The binder covers a surface of the Streptomyces MbtH protein that runs from a strand rich in aromatic side chains, past a helix and a loop, to a further helix near the C-terminus. Hydrophobic patches alternate there with charged residues and exposed backbone. The binder is a 94-residue minibinder that meets this surface with its third and fourth helices.

Target sequence: MDENTRYQVLRNDEEQYSLWPADIEVPAGWQPVGKEGTEAECSAYVDEVWTDMRPKSLRERMENAGA

Starting binder sequence: SKEARRFIRFLRANRGDKLLVLRAVKRELKRLIKEAPGNYLVQENAKFLLRYIDEIGDDVEPSEEQVETLIDSLEVIYEKALKALEEFEARLAQ

Computed backbone of the complex, before any changes:
């Protein structure tokens, strides 16, 4: 059963993701990635694209140390 | 906040006790979800990190890399999701 509310996917500068209602002002520090849809559609997109849970700053530290 | 910074400092001081860190982070994530119902920034970040913990296993000792991931990810939730939410909610309450 589809949700009536449209959501969008947001990403921050540490490459973490979240869902946000599409008709509400985006909070500071977060940017739309261009994906909109139902809650289920946006959640599935995040599951697909957010495959490395490490924040970007941590990932970069680990890659510099032993890449 | 002072409490968030103090908690992160506590986790880092105890990162050698890897199960303690895993369990403490899990408890804090559940607290954050409970305090911000309907807040997708905090809830979604916390839920994704909780799923990461579930993939490790509640009684399974995490690796050193997993411990660093848990601590740093929680710190980023505080700095990027919770702070933004508090500022957004303050604007709505006007």

Each design adds a mutation to the baseline, the best binder so far. All structures and effects on binding come from a computational model, and none is measured.

## Design 1: Y40→P

Y40→P is predicted to impair binding severely. In the binder's third helix, Y40 lies against target Y7 and L19, hydrogen bonds to Y7 and makes a backbone hydrogen bond with target S18. The proline variant cannot be placed reliably on the target. Proline lacks both the aromatic ring and a backbone NH, so it probably removes contacts and may also distort the helix. Y40 stays.

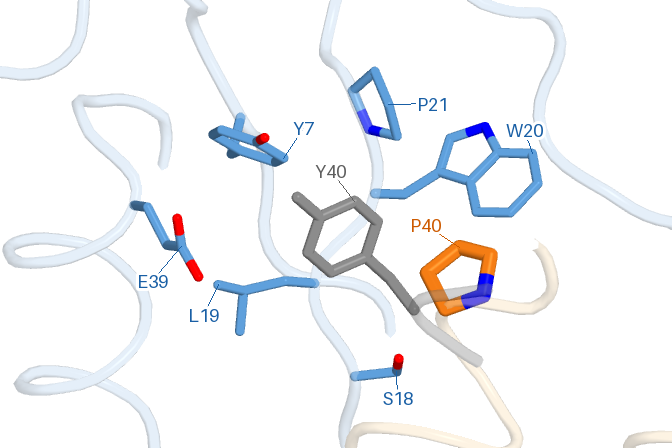
Y40→P laid onto the baseline pose near target Y7, S18 and L19, with the old side chain gray, the new one orange and target residues blue. Each close-up shows one of several predicted models, with close polar atoms joined by dashes; the discussion ignores those that don't recur across predictions.

## Design 2: F48→R

F48→R is predicted to improve binding. Phenylalanine at this third-helix position rests on target V46 and W50. Arginine keeps those contacts, reaches target M53, and adds a salt bridge to D47 and a hydrogen bond to the W50 backbone, although binder L41 loses its backbone hydrogen bond with target S18. Arginine seems to suit a site that is both greasy and acidic, since it carries a positive tip on a hydrocarbon stem. This design becomes the baseline.

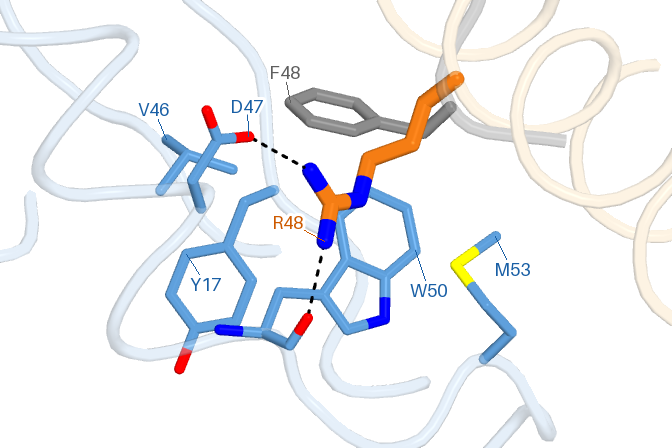
F48→R beside target V46, D47, W50 and M53.

## Design 3: N45→K

With N45→K, predicted binding is greatly impaired. N45, in the third helix, hydrogen bonds to the backbone of target Y17. Lysine gives up that bond and lies against target Q16 and W50, probably because it is too long to meet the strand in the same way. The baseline keeps N45.

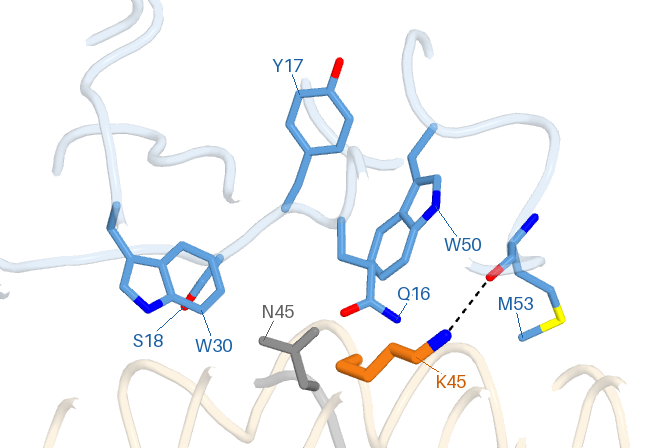
N45→K with target Q16, Y17 and W50.

## Design 4: T69→W

The mutation T69→W is expected to impair binding. From the fourth helix, T69 touches target M53 and R54. Tryptophan retains these and adds target L58, but binder E65 loses target R54, and the distant binder Y40 changes partners. The large ring may nudge the whole binder out of position, and it is not kept.

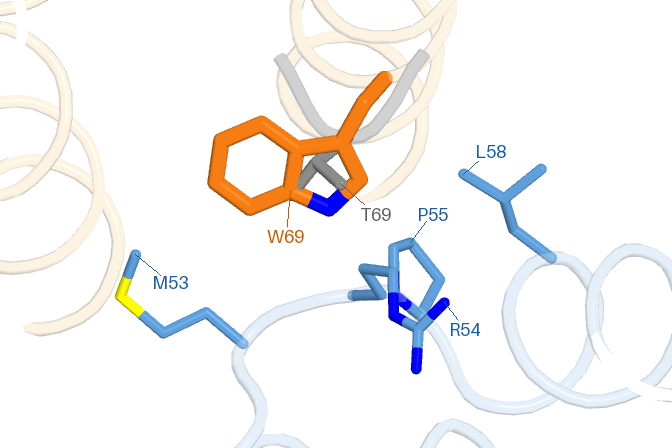
T69→W near target M53, R54 and L58.

## Design 5: S73→Y

For S73→Y, the prediction is impaired binding. This fourth-helix serine hydrogen bonds to the backbone of target M53. Tyrosine trades the bond for contact with target Q16, W50 and M53, while binder E44 parts from target L19. The space appears better suited to a small side chain, and S73 remains.

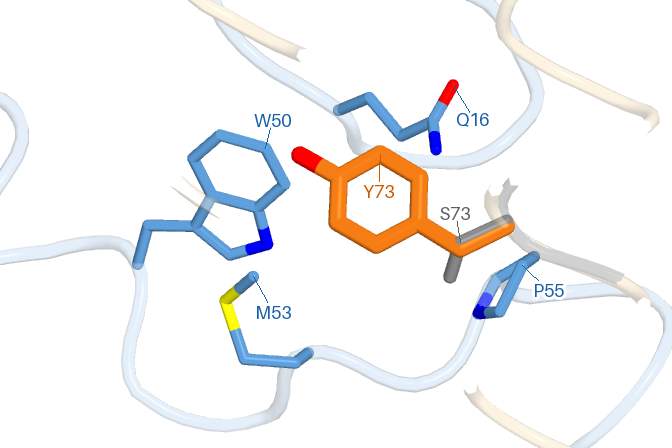
S73→Y among target Q16, W50 and M53.

## Design 6: L41→E

L41→E is predicted to impair binding sharply. The leucine, in the third helix, nestles against target W20 and W30, and with glutamate there is no dependable model of the complex. Taking a carboxylate out of water and placing it against these rings is likely to be costly. L41 is retained.

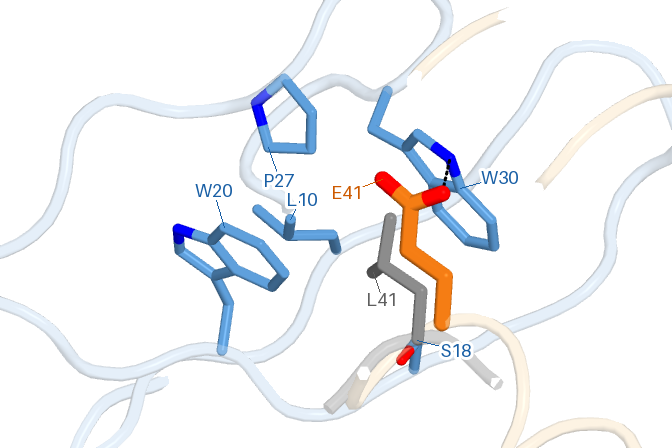
L41→E next to target W20, P27 and W30.

## Design 7: R48→W

R48→W strongly impairs predicted binding. Tryptophan touches target V46, D47, W50 and M53, but forms neither arginine's salt bridge nor its hydrogen bond to the backbone. Binder Y40, E65 and E68 also lose contacts. Covering this patch is apparently no substitute for the polar interactions, and R48 stays in the baseline.

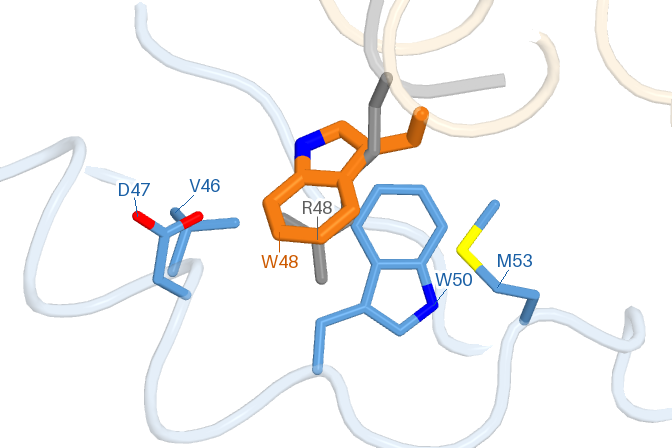
R48→W with target V46, D47, W50 and M53.

## Design 8: L41→K

Binding is predicted to be badly impaired by L41→K. Leucine's contact with target W20 and W30 again gives way to an uncertain placement of the binder. Since both charges fare poorly, the likely requirement is a nonpolar side chain. The baseline is unchanged.

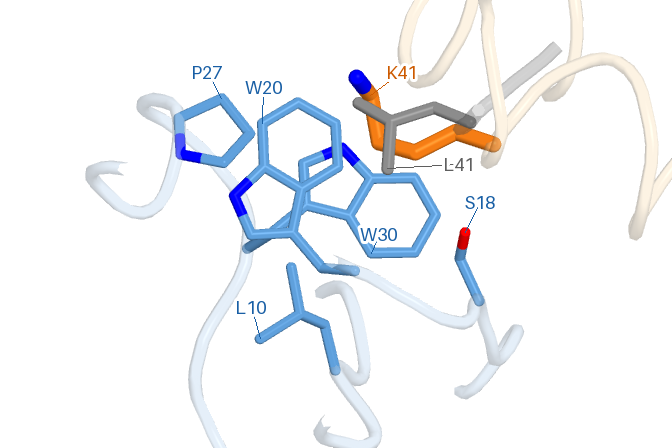
L41→K beside target W20, P27 and W30.

## Design 9: E65→M

E65→M leaves predicted binding about the same. Glutamate and methionine both lie against target R54 and M62 from the fourth helix, which suggests that this contact does not depend on charge. Elsewhere, binder K80 gains target N12 and binder D72 loses target L58. The mutation is not carried forward.

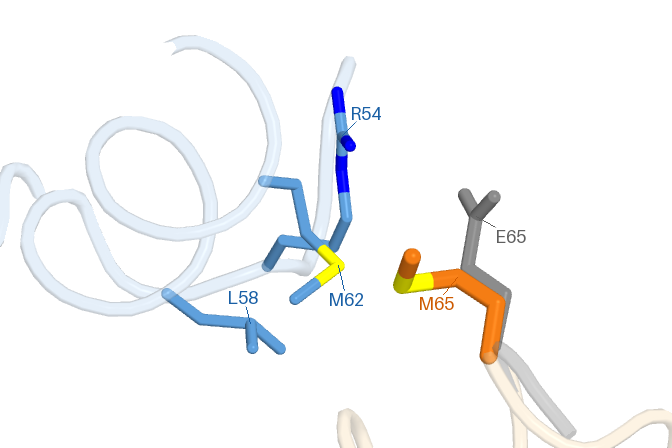
E65→M near target R54, L58 and M62.

## Design 10: N45→D

N45→D is expected to impair binding severely. Asparagine bonds to the backbone of target Y17, whereas the aspartate variant has no trustworthy bound arrangement. The two side chains are nearly identical in shape, but aspartate is charged and cannot donate a hydrogen bond. Together with the lysine result, this points to a need for a short, neutral donor, and N45 stays.

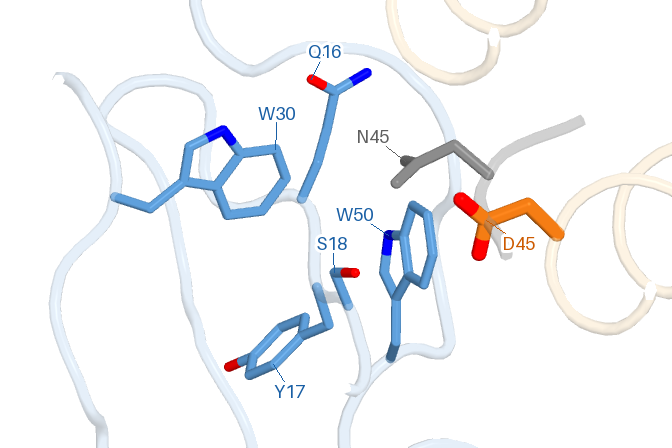
N45→D with target Q16, Y17 and S18.

## Design 11: R51→Y

Little change in binding is predicted for R51→Y. R51, in the third helix, forms a salt bridge with target D47, while tyrosine makes no lasting contact with the target. The bridge may be dispensable because binder R48 also pairs with that aspartate. The baseline keeps R51.

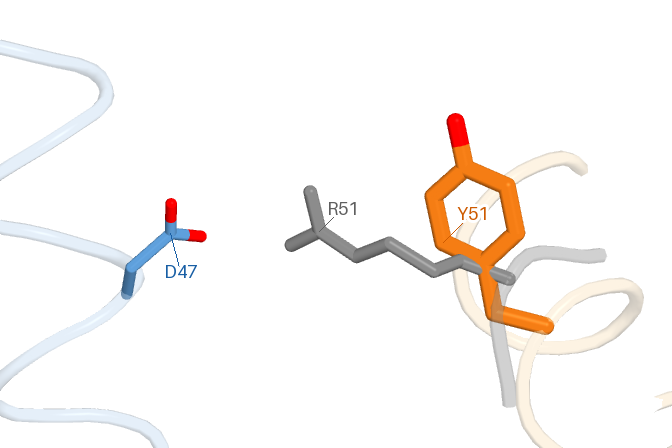
R51→Y and target D47.

## Design 12: V76→N

With V76→N, binding is predicted to improve. Valine in the fourth helix touches target E14, Q16 and P55, whereas asparagine concentrates on Q16 and hydrogen bonds to it. Other contacts shift as well: binder R48 gains a bond to the backbone of target S43, and binder S73 loses its bond to target M53. The gain could come from the polar contact, from these shifts or from removing valine. N76 joins R48 in the baseline.

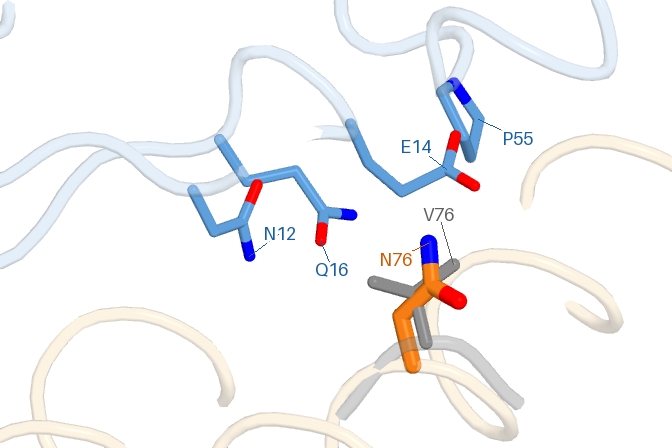
V76→N among target E14, Q16 and P55.

## Design 13: E68→I

E68→I is predicted to impair binding. Both side chains reach target L58 from the fourth helix, so the local contact does not explain the result. The cause may lie farther away, where binder R48 loses target S43 and V46 as it and binder L49 gain target M53. E68 is retained.

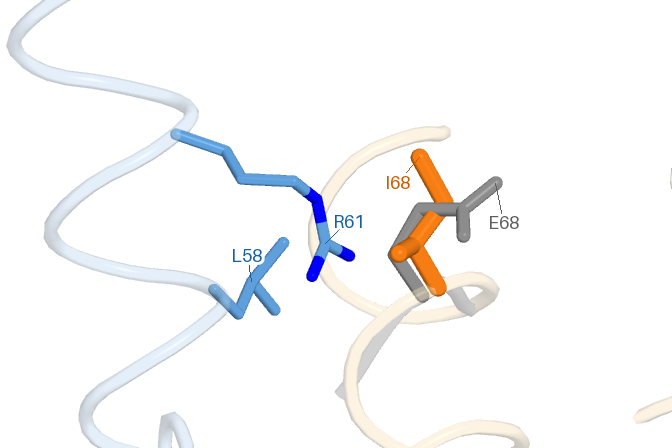
E68→I beside target L58 and R61.

## Design 14: N76→L

Predicted binding is essentially unaffected by N76→L. Leucine loses the hydrogen bond to target Q16 and touches E14, Q16 and P55, as valine did. That bond is therefore unlikely to be the whole reason for asparagine's advantage over valine. Both asparagine and leucine branch farther from the backbone than valine does, which may fit this site better. The baseline keeps N76.

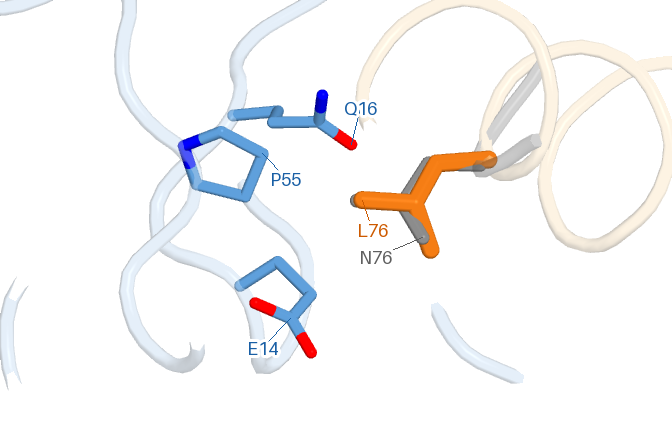
N76→L with target E14, Q16 and P55.

## Design 15: R48→I

For R48→I, the prediction is a large impairment of binding. Arginine here contacts target V46 and W50, pairs with D47 and bonds to the S43 backbone. With isoleucine, the binder's position on the target becomes uncertain, presumably because this short, nonpolar side chain has neither the reach nor the charge. R48 remains.

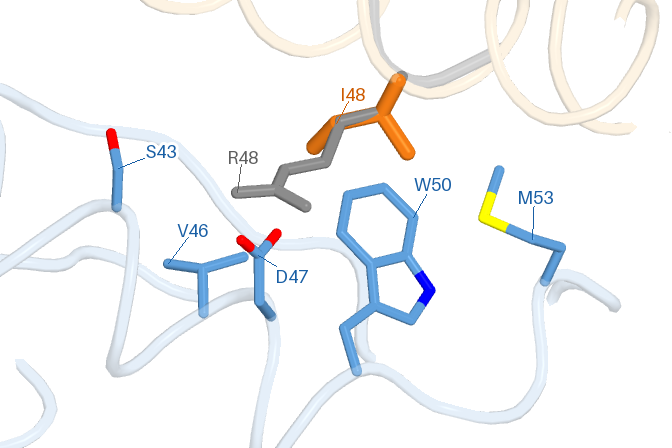
R48→I laid onto the baseline pose near target S43, V46, D47 and W50.

## Design 16: T69→Y

T69→Y is predicted to impair binding greatly. Threonine fits against target M53 and R54, but tyrosine yields no reliable complex. As with tryptophan, an aromatic ring seems too bulky here, although the contacts do not show why tyrosine fares so poorly. T69 stays.

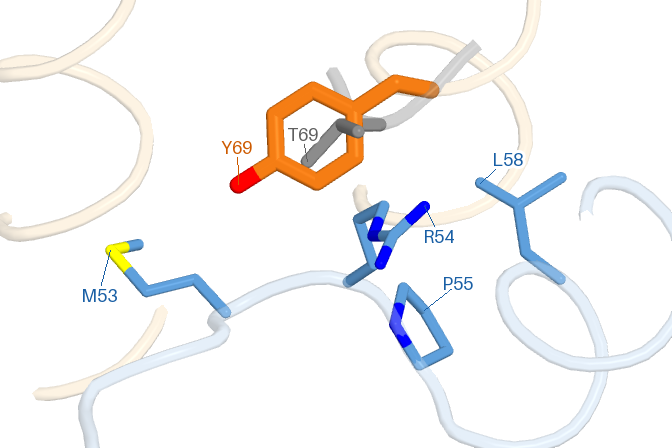
T69→Y next to target M53, R54 and L58.

## Design 17: E44→F

E44→F is predicted to improve binding. Glutamate in the third helix lies over target S18 and L19, and phenylalanine extends this contact to Y17 and V46. The ring probably buries more nonpolar surface, and it removes a negative charge that sits close to target E39 in the starting complex. Binder Y40 loses its backbone bond with target S18, and binder R48 moves its hydrogen bond from target S43 back to W50. The mutation is carried forward.

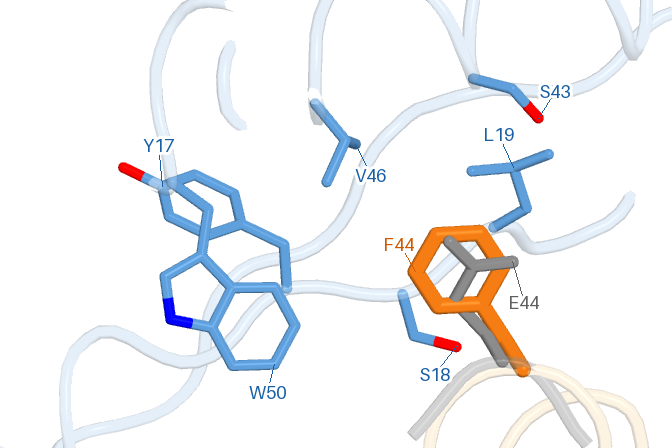
E44→F among target Y17, S18, L19 and V46.

## The resulting binder

The best design overall carries E44→F/F48→R/V76→N. It is predicted to bind far better than the starting binder, and its interface is modelled with confidence.

Final binder sequence: SKEARRFIRFLRANRGDKLLVLRAVKRELKRLIKEAPGNYLVQFNAKRLLRYIDEIGDDVEPSEEQVETLIDSLENIYEKALKALEEFEARLAQ

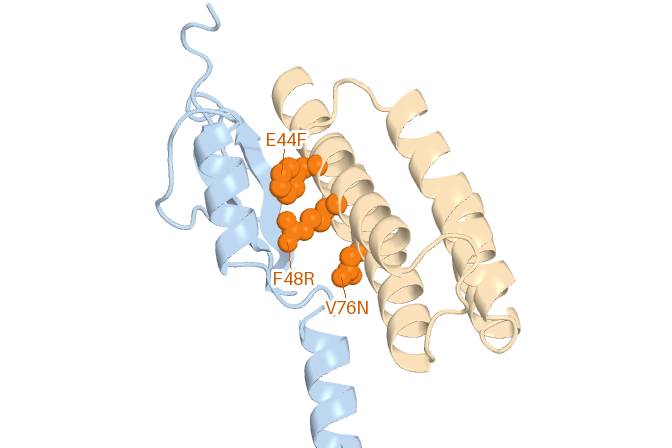
The whole final complex, with the target pale blue, the binder pale orange and the side chains of E44→F/F48→R/V76→N as orange spheres.

The predictions favor a third helix that covers the target's strand with aromatic and nonpolar side chains: Y40 against target Y7, W20 and P21, L41 against target W20 and W30, and F44 across target Y17 to L19. They also favor well-placed polar groups on that helix, with N45 bonding to the backbone of target Y17, and R48 lying along target W50 while pairing with D47.

On the fourth helix, they favor small residues at positions 69 and 73 near the target's M53 loop, glutamate over isoleucine at 68, and asparagine or leucine over valine at 76. Binder positions 51 and 65 tolerate the replacements tried. The final model also pairs binder D72, K80 and R91 with target R61, D13 and E25, respectively, though no design tests these bridges. The changes to avoid, on this computed evidence, are proline at 40, a charge at 41 or 45, a purely hydrophobic residue at 48, and a large ring at 69 or 73.